Mutations in an antibody Fv against a SiaC family protein

The target was a SiaC family regulatory phosphoprotein domain-containing protein from Bacteroidota.

Target sequence: MSPTKNTPEILLNPEGIIRIRGRSIHENVIVFFAPVEDWITQYIINPASVTCVDMNLEYCNSASAKVLIHVLQKITYVSLKNKKFIFNWYYEDGDDDILERGEYFAAILDVPFNFIKIS

Starting Fv, numbered sequentially along each chain: VH: EVQLQQSGTVLARPGASVKMSCEASGYNFDDSKIHWVKQRPGQGLEWIGAILPLVELASYIQKFKGKAKLTAVTSTTSVYMELSSLTNEDSAVYYCTLRVAIPRDSYWGQGTLVTVSA VL: EIVLTQSPVTLSVTPGDSVSLSCRASRDIGDRLHWFQQTSHESPRLLIKYATERVSGIPSRFSGSGSGTDFTLSINSVETEDFGMYFCQQHYQFPLTFGGGTKLEIK

Structure prediction before any mutation:
Amino acid sequence: MSPTKNTPEILLNPEGIIRIRGRSIHENVIVFFAPVEDWITQYIINPASVTCVDMNLEYCNSASAKVLIHVLQKITYVSLKNKKFIFNWYYEDGDDDILERGEYFAAILDVPFNFIKIS
Amino acid sequence: EVQLQQSGTVLARPGASVKMSCEASGYNFDDSKIHWVKQRPGQGLEWIGAILPLVELASYIQKFKGKAKLTAVTSTTSVYMELSSLTNEDSAVYYCTLRVAIPRDSYWGQGTLVTVSA
Amino acid sequence: EIVLTQSPVTLSVTPGDSVSLSCRASRDIGDRLHWFQQTSHESPRLLIKYATERVSGIPSRFSGSGSGTDFTLSINSVETEDFGMYFCQQHYQFPLTFGGGTKLEIK
Repeated sequence: MSPTKNTPEILLNPEGIIRIRGRSIHENVIVFFAPVEDWITQYIINPASVTCVDMNLEYCNSASAKVLIHVLQKITYVSLKNKKFIFNWYYEDGDDDILERGEYFAAILDVPFNFIKIS
Repeated sequence: EVQLQQSGTVLARPGASVKMSCEASGYNFDDSKIHWVKQRPGQGLEWIGAILPLVELASYIQKFKGKAKLTAVTSTTSVYMELSSLTNEDSAVYYCTLRVAIPRDSYWGQGTLVTVSA
Repeated sequence: EIVLTQSPVTLSVTPGDSVSLSCRASRDIGDRLHWFQQTSHESPRLLIKYATERVSGIPSRFSGSGSGTDFTLSINSVETEDFGMYFCQQHYQFPLTFGGGTKLEIK
């Protein structure tokens, strides 16, 4: 899915590559993410050995945060099938708000994130 | 202060079901997973699963899929675990536990003793 | 799943002794290892979080060290209240897993 001013770019690869990049401030966030939720639900039935999720968000509103948490929580189910997941959270140097958002997601999901600074 | 209050001791027969509660206070109920842990007498601790109330999603270790069911009720800040088709292997103390984001401390309920006997 | 192996299974000591308890993970878990104490008839109590961070209110005689796969809980000058079970727990990935425990008992 290509990004718009209000919606992120989303890559969903069955080989275990998931990327979310851009801004998520769309008022109809549930509708926008519905295909992503459906894909993830099917993917986790027989996931790749390693699922790598790259998250590079410039901004994420509260409604998008809840939907993203729901998606990420489902991805964590791969570890219950003895598969691995890696959550990479990208933030720009000096962007404390994005870093804090990622730390909040990691705490709620109760899993480790890799926090990756971008110059 | 964060507190988890669990329901009382249960005596049950094989094949029955039991539903136990964990009432939470002192933190934002929606923002933390409630985990459930089993401890049989004289044995170690076994993770059963968890529920995230914010998105109402539960997950379980394979051994407990179909055995345990987790639900959350936001209005009473409570999580419930129902164990079905009880056997003597289910006799244990069951703990609910959570970890808050700040200061990343862990909190445990007092435990619910379940005894299954014929 | 990630297996945590604790040793020794039992450690018999006299109050005032200093001891070390080991926890070995089956894979690299970074610092996502926590230590719990469980005295008789009580729920587990968190002592050390993230391998080395002592929880507020825990006596300074408790300390944690290690990272990756090898972790140690140290108790300097054991007190009578310290006897009981000690568990390590990994919080790196689900399912969460615990070590089998080390029983610290009076000699």

All structures and outcomes here were computed, with designs judged at their predicted interfaces, and nothing was measured.

Round 1 made heavy D31K and K33M in CDR-H1, and the modelled interface deteriorated sharply against the starting design, which remained the reference. Heavy D31 had hydrogen-bonded to target Y104 and lain against it and I108, while heavy K33 had bonded to target Q73 and the backbone of L109. The variant could not be placed reliably. Methionine cannot donate lysine's hydrogen bonds, a plausible cost, but the charge reversal at heavy 31 may also have mattered.

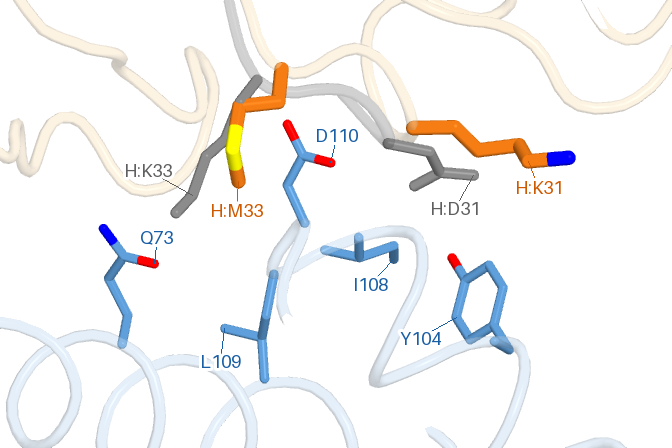
Heavy K33M and D31K are overlaid on the reference pose, with old side chains gray, new ones orange, and target residues including Q73, Y104 and L109 blue. Here and below, any dashes link polar atoms that lie close in one sampled model; the text follows the consensus of the predictions, so the two can differ.

Round 2 paired heavy L57R in CDR-H2 with heavy R99K in CDR-H3 and came out far behind in the prediction. The leucine had rested on helical target residues H70, Q73 and K74, and the original arginine had formed a salt bridge with target D110. No dependable pose emerged. A positive charge near target K74 may have been unwelcome, and lysine may not have matched arginine's reach toward the aspartate.

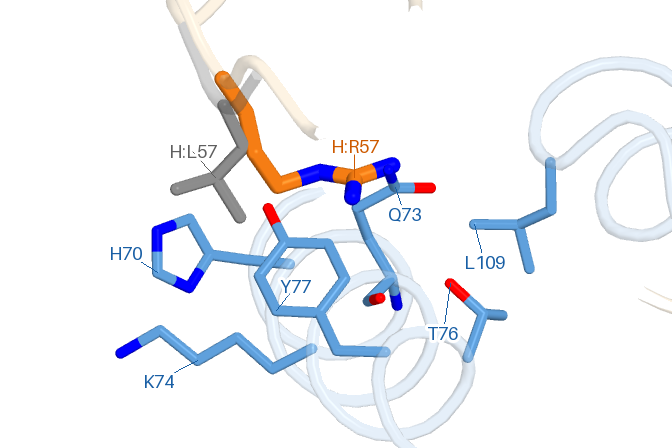
Heavy L57R is overlaid on the reference pose beside target H70, Q73 and K74.

In round 3, heavy D31P and S59G were predicted to be very harmful. Heavy D31 had met target Y104 and I108, and heavy S59, in CDR-H2, had touched target Y77. The new contacts were too uncertain to read. Proline restricts the backbone and glycine loosens it, so either could have disturbed its loop as well as removing contacts.

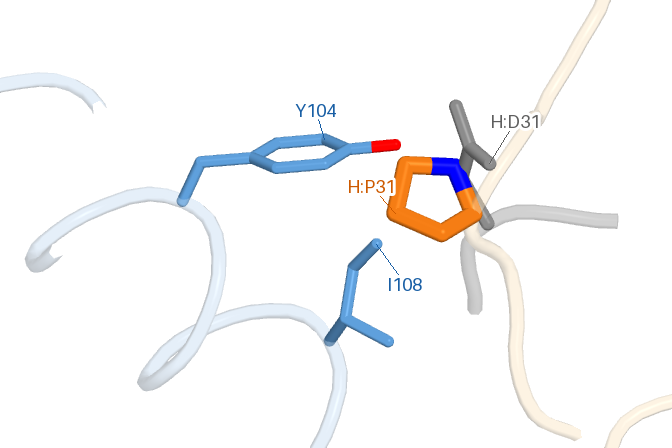
Heavy D31P is shown on the reference pose with target Y104 and I108.

Round 4 tried heavy D31A and R99Y, and the modelled interface deteriorated severely. Alanine could not keep the side-chain hydrogen bond to target Y104, and neutral tyrosine could not form a salt bridge with target D110. Those losses were a reasonable explanation, though there was no trustworthy pose to confirm it.

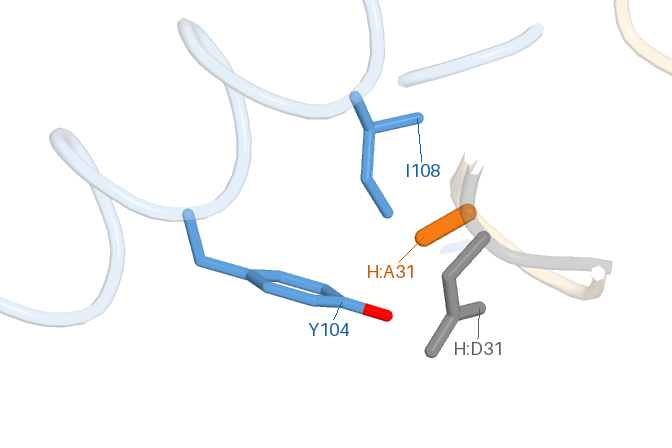
Heavy D31A is superimposed on the reference pose near target Y104 and I108.

Round 5 combined heavy H35F in CDR-H1 with heavy L57I and fell far behind in the prediction. Heavy H35 had hydrogen-bonded to target D110, which a phenylalanine side chain cannot do. Isoleucine branches closer to the backbone than leucine and may have fitted less well against target H70, Q73 and K74. The binding geometry was again unresolved.

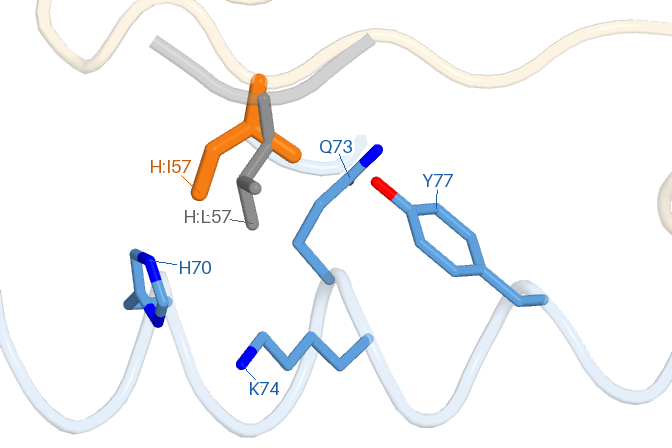
Heavy L57I is laid onto the reference pose alongside target H70, Q73, K74 and Y77.

Round 6 introduced light R32Y in CDR-L1 and light Y92L in CDR-L3, and the modelled interface improved. Both original residues had leaned on P112 in a target loop. The new tyrosine kept that contact, while the leucine only grazed the proline. Aromatic rings often sit well against proline, but the contacts did not clearly explain the gain. Both mutations entered the reference.

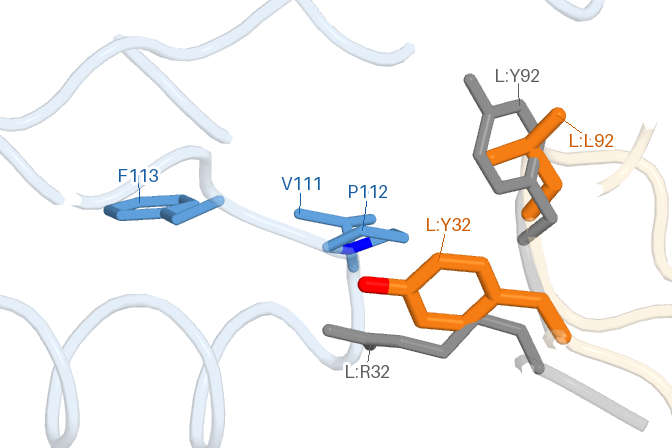
Light R32Y and Y92L are shown with target V111, P112 and F113.

Round 7, heavy L57I with S59A, was predicted to be strongly harmful. Isoleucine still met target H70 and Q73 but no longer reached K74. Alanine stayed against target Y77, yet the neighbouring heavy A58 lost its backbone hydrogen bond to that tyrosine. A new contact between light F94 and target T76 did not compensate. Even conservative changes apparently upset the fit of CDR-H2 along the helix.

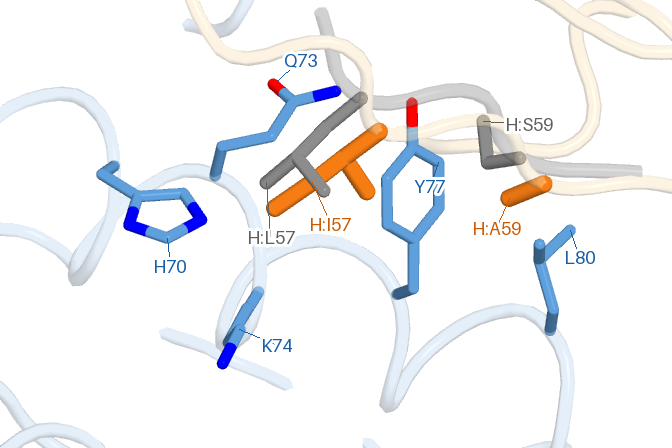
Heavy L57I and S59A appear beside target H70, Q73, K74 and Y77.

With heavy D31Q and L54N, round 8 came out far behind in the prediction. Heavy L54, in CDR-H2, had made a hydrophobic contact with target I69, for which polar asparagine was probably a poor partner. Glutamine also changed the length and charge of the side chain facing target Y104. Without a credible pose, neither explanation could be checked.

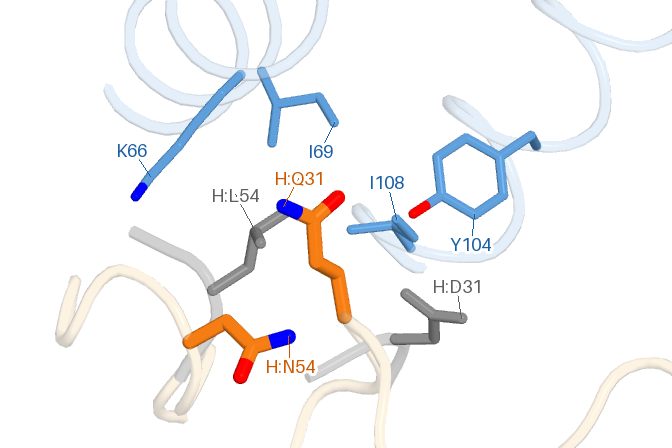
Heavy D31Q and L54N are overlaid on the reference pose with target K66, I69, Y104 and I108.

Round 9 made heavy S59Y and R99Q, and the modelled interface deteriorated greatly. No reliable arrangement of the complex was found. Tyrosine may have been too bulky for the serine's place beside target Y77, and glutamine removed the charge that had paired with target D110.

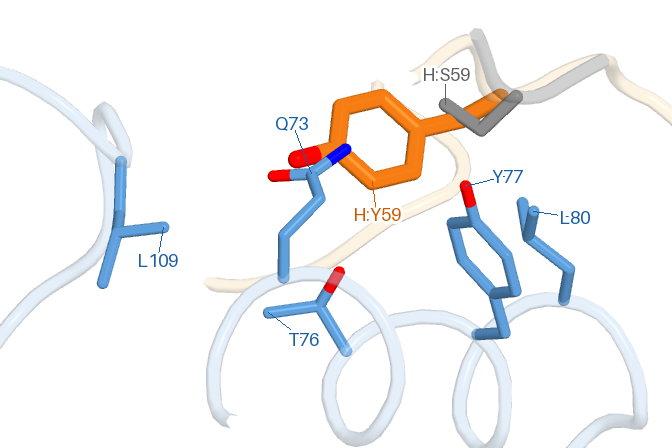
Heavy S59Y is placed on the reference pose among target Q73, T76, Y77 and L80.

In round 10, heavy V55T and L57F, both in CDR-H2, were predicted to be harmful. Threonine kept the valine's contact with target H70 and added a hydrogen bond to target Q73. Phenylalanine met both of those residues and bonded to the glutamine through its backbone, but lost target K74. Heavy L52 gained contact with target Q73 and light F94 with target L80, while heavy K33 lost its bond to target Q73. The new hydrogen bonds may simply have traded partners around the glutamine without making up for the leucine's fit.

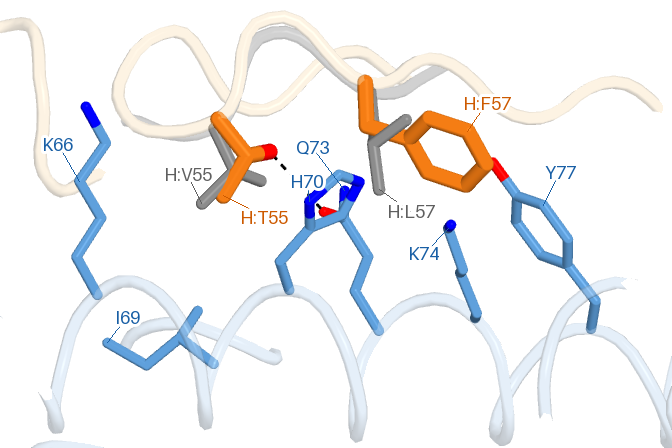
Heavy L57F and V55T are shown against target H70, Q73 and K74.

Round 11 joined heavy V100A in CDR-H3 to light F94L in CDR-L3 and came out ahead in the prediction. Light 94 kept its backbone hydrogen bond to target S79, while its packing moved from target D110 and V111 to L80, a natural partner for leucine. Heavy 100 had no persistent target contact before or after, but heavy R104 now lay against target A107 and formed a salt bridge with D110. Either smaller side chain might have let that arginine settle in. The pair was carried forward.

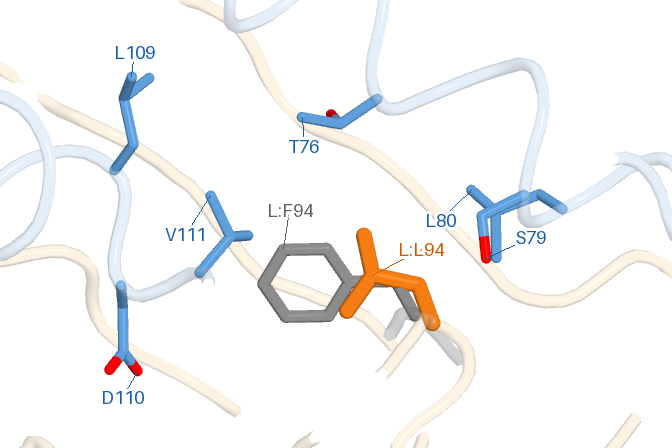
Light F94L appears with target S79, L80, D110 and V111.

Round 12 made heavy I102L in CDR-H3 and the reversion light Y32R, and the modelled interface improved. Neither residue at heavy 102 held a lasting target contact, and light 32 stayed on target P112. Elsewhere, light L92 settled onto that proline, heavy R104 bonded to the backbone of target A107, and heavy L52 met target Q73. These gains seemingly outweighed losses in CDR-H1, where heavy D31 stopped packing against target Y104 and heavy K33 lost its bond to target Q73 and its packing against L109. Neither mutation could be credited alone, and both joined the reference.

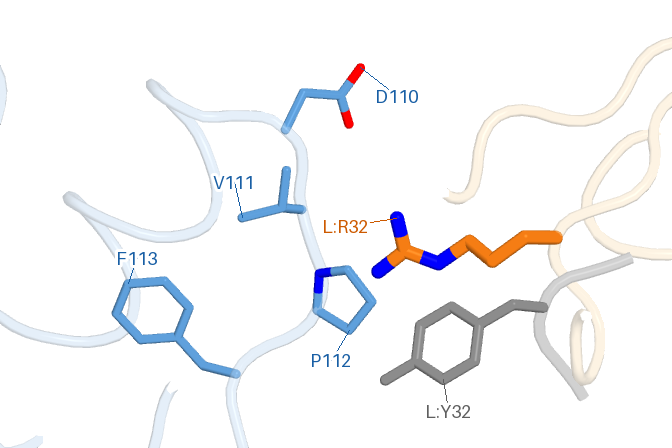
Light Y32R is shown near target D110, V111, P112 and F113.

Round 13 tested heavy S59D with light L92V and came out behind in the prediction. Aspartate exchanged the serine's contact with target Y77 for a hydrogen bond to Q73 and contact with L80. The shorter valine only brushed target F85 and P112. Heavy D31 regained its packing against target Y104, and heavy K33 and K65 bonded to target Q73 and Y77 respectively. Looser packing at the proline, or the cost of burying a carboxylate near a leucine, may have outweighed these additions.

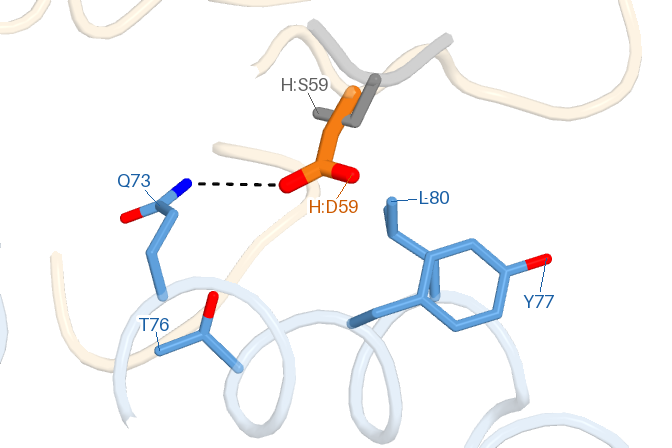
Heavy S59D is drawn with target Q73, T76, Y77 and L80.

In round 14, heavy L54F and V55A were predicted to be very harmful. Phenylalanine kept target I69 and added K66, while alanine still touched target H70. Heavy K33 gained contact with target Q73 and light L94 with target Y77, but heavy L52 left target I108 and light R27 stopped packing against target K84. Enlarging one side chain and shrinking its neighbour may have shifted the Fv, though the contacts did not explain so large a setback.

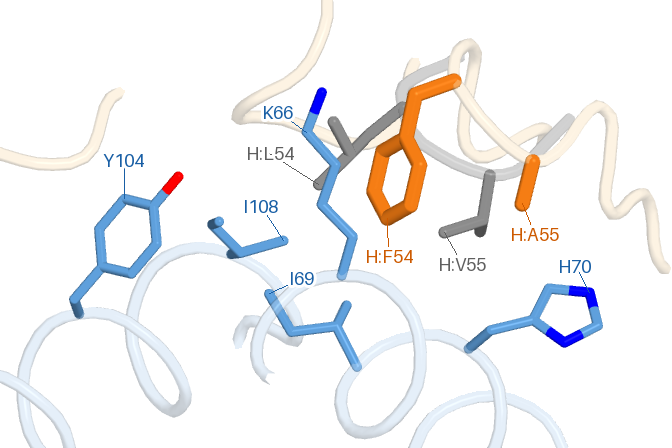
Heavy L54F and V55A appear with target K66, I69, H70 and I108.

Round 15 brought heavy A101L in CDR-H3 and light Q93E in CDR-L3, which were predicted to be harmless, leaving the result about level. Unlike the alanine, leucine made steady contact, reaching target A107 and I108. Glutamate kept the glutamine's contact with target S79 and added a salt bridge to K84. The cost of stripping water from those charges may have offset the gains, but the contacts alone gave no answer. The reference was unchanged.

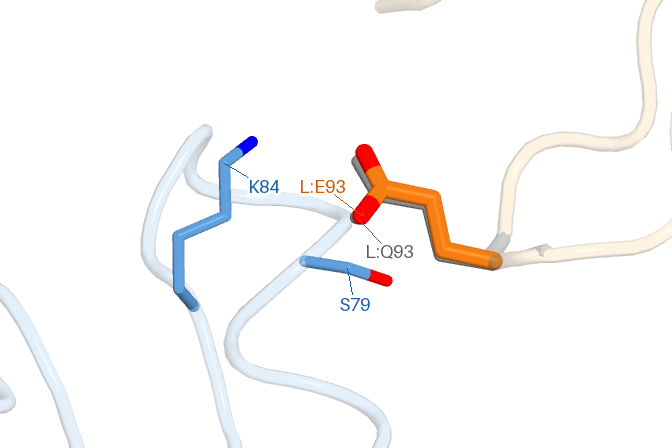
Light Q93E is shown beside target S79 and K84.

The best design was the one from round 12, which came out far ahead of the start in the prediction and had a confidently modelled interface. It carried heavy V100A and I102L and light Y92L and F94L, with light R32 restored.

Final Fv: VH: EVQLQQSGTVLARPGASVKMSCEASGYNFDDSKIHWVKQRPGQGLEWIGAILPLVELASYIQKFKGKAKLTAVTSTTSVYMELSSLTNEDSAVYYCTLRAALPRDSYWGQGTLVTVSA VL: EIVLTQSPVTLSVTPGDSVSLSCRASRDIGDRLHWFQQTSHESPRLLIKYATERVSGIPSRFSGSGSGTDFTLSINSVETEDFGMYFCQQHLQLPLTFGGGTKLEIK

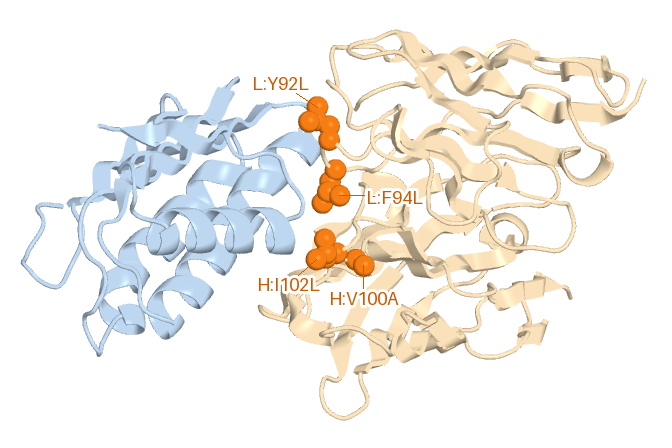
The whole final complex is shown with the target pale blue, the binder pale orange, and side chains that differ from the start as orange spheres.

The predictions favored surrounding target D110 with positive and polar partners, namely heavy R99, heavy R104 and light H91. Along the target's helical surface, they favored keeping aliphatic heavy L52, L54, V55 and L57 against target I108, I69, H70 and the Q73 and K74 pair respectively, with small heavy S59 beside target Y77. Heavy D31 against target I108 and heavy K33, donating a hydrogen bond to the backbone of target L109, completed that side. On the light chain, the favored design put leucines at 92 and 94 against target P112 and L80.

The changes to avoid, by these predictions, were those that replaced heavy R99, altered the polar CDR-H1 contacts or reshaped CDR-H2, although paired mutations left individual blame uncertain. The gains came from adjusting light-chain packing, sometimes alongside CDR-H3 residues with no steady target contact, whereas an extra hydrogen bond or salt bridge did not by itself ensure a better modelled interface.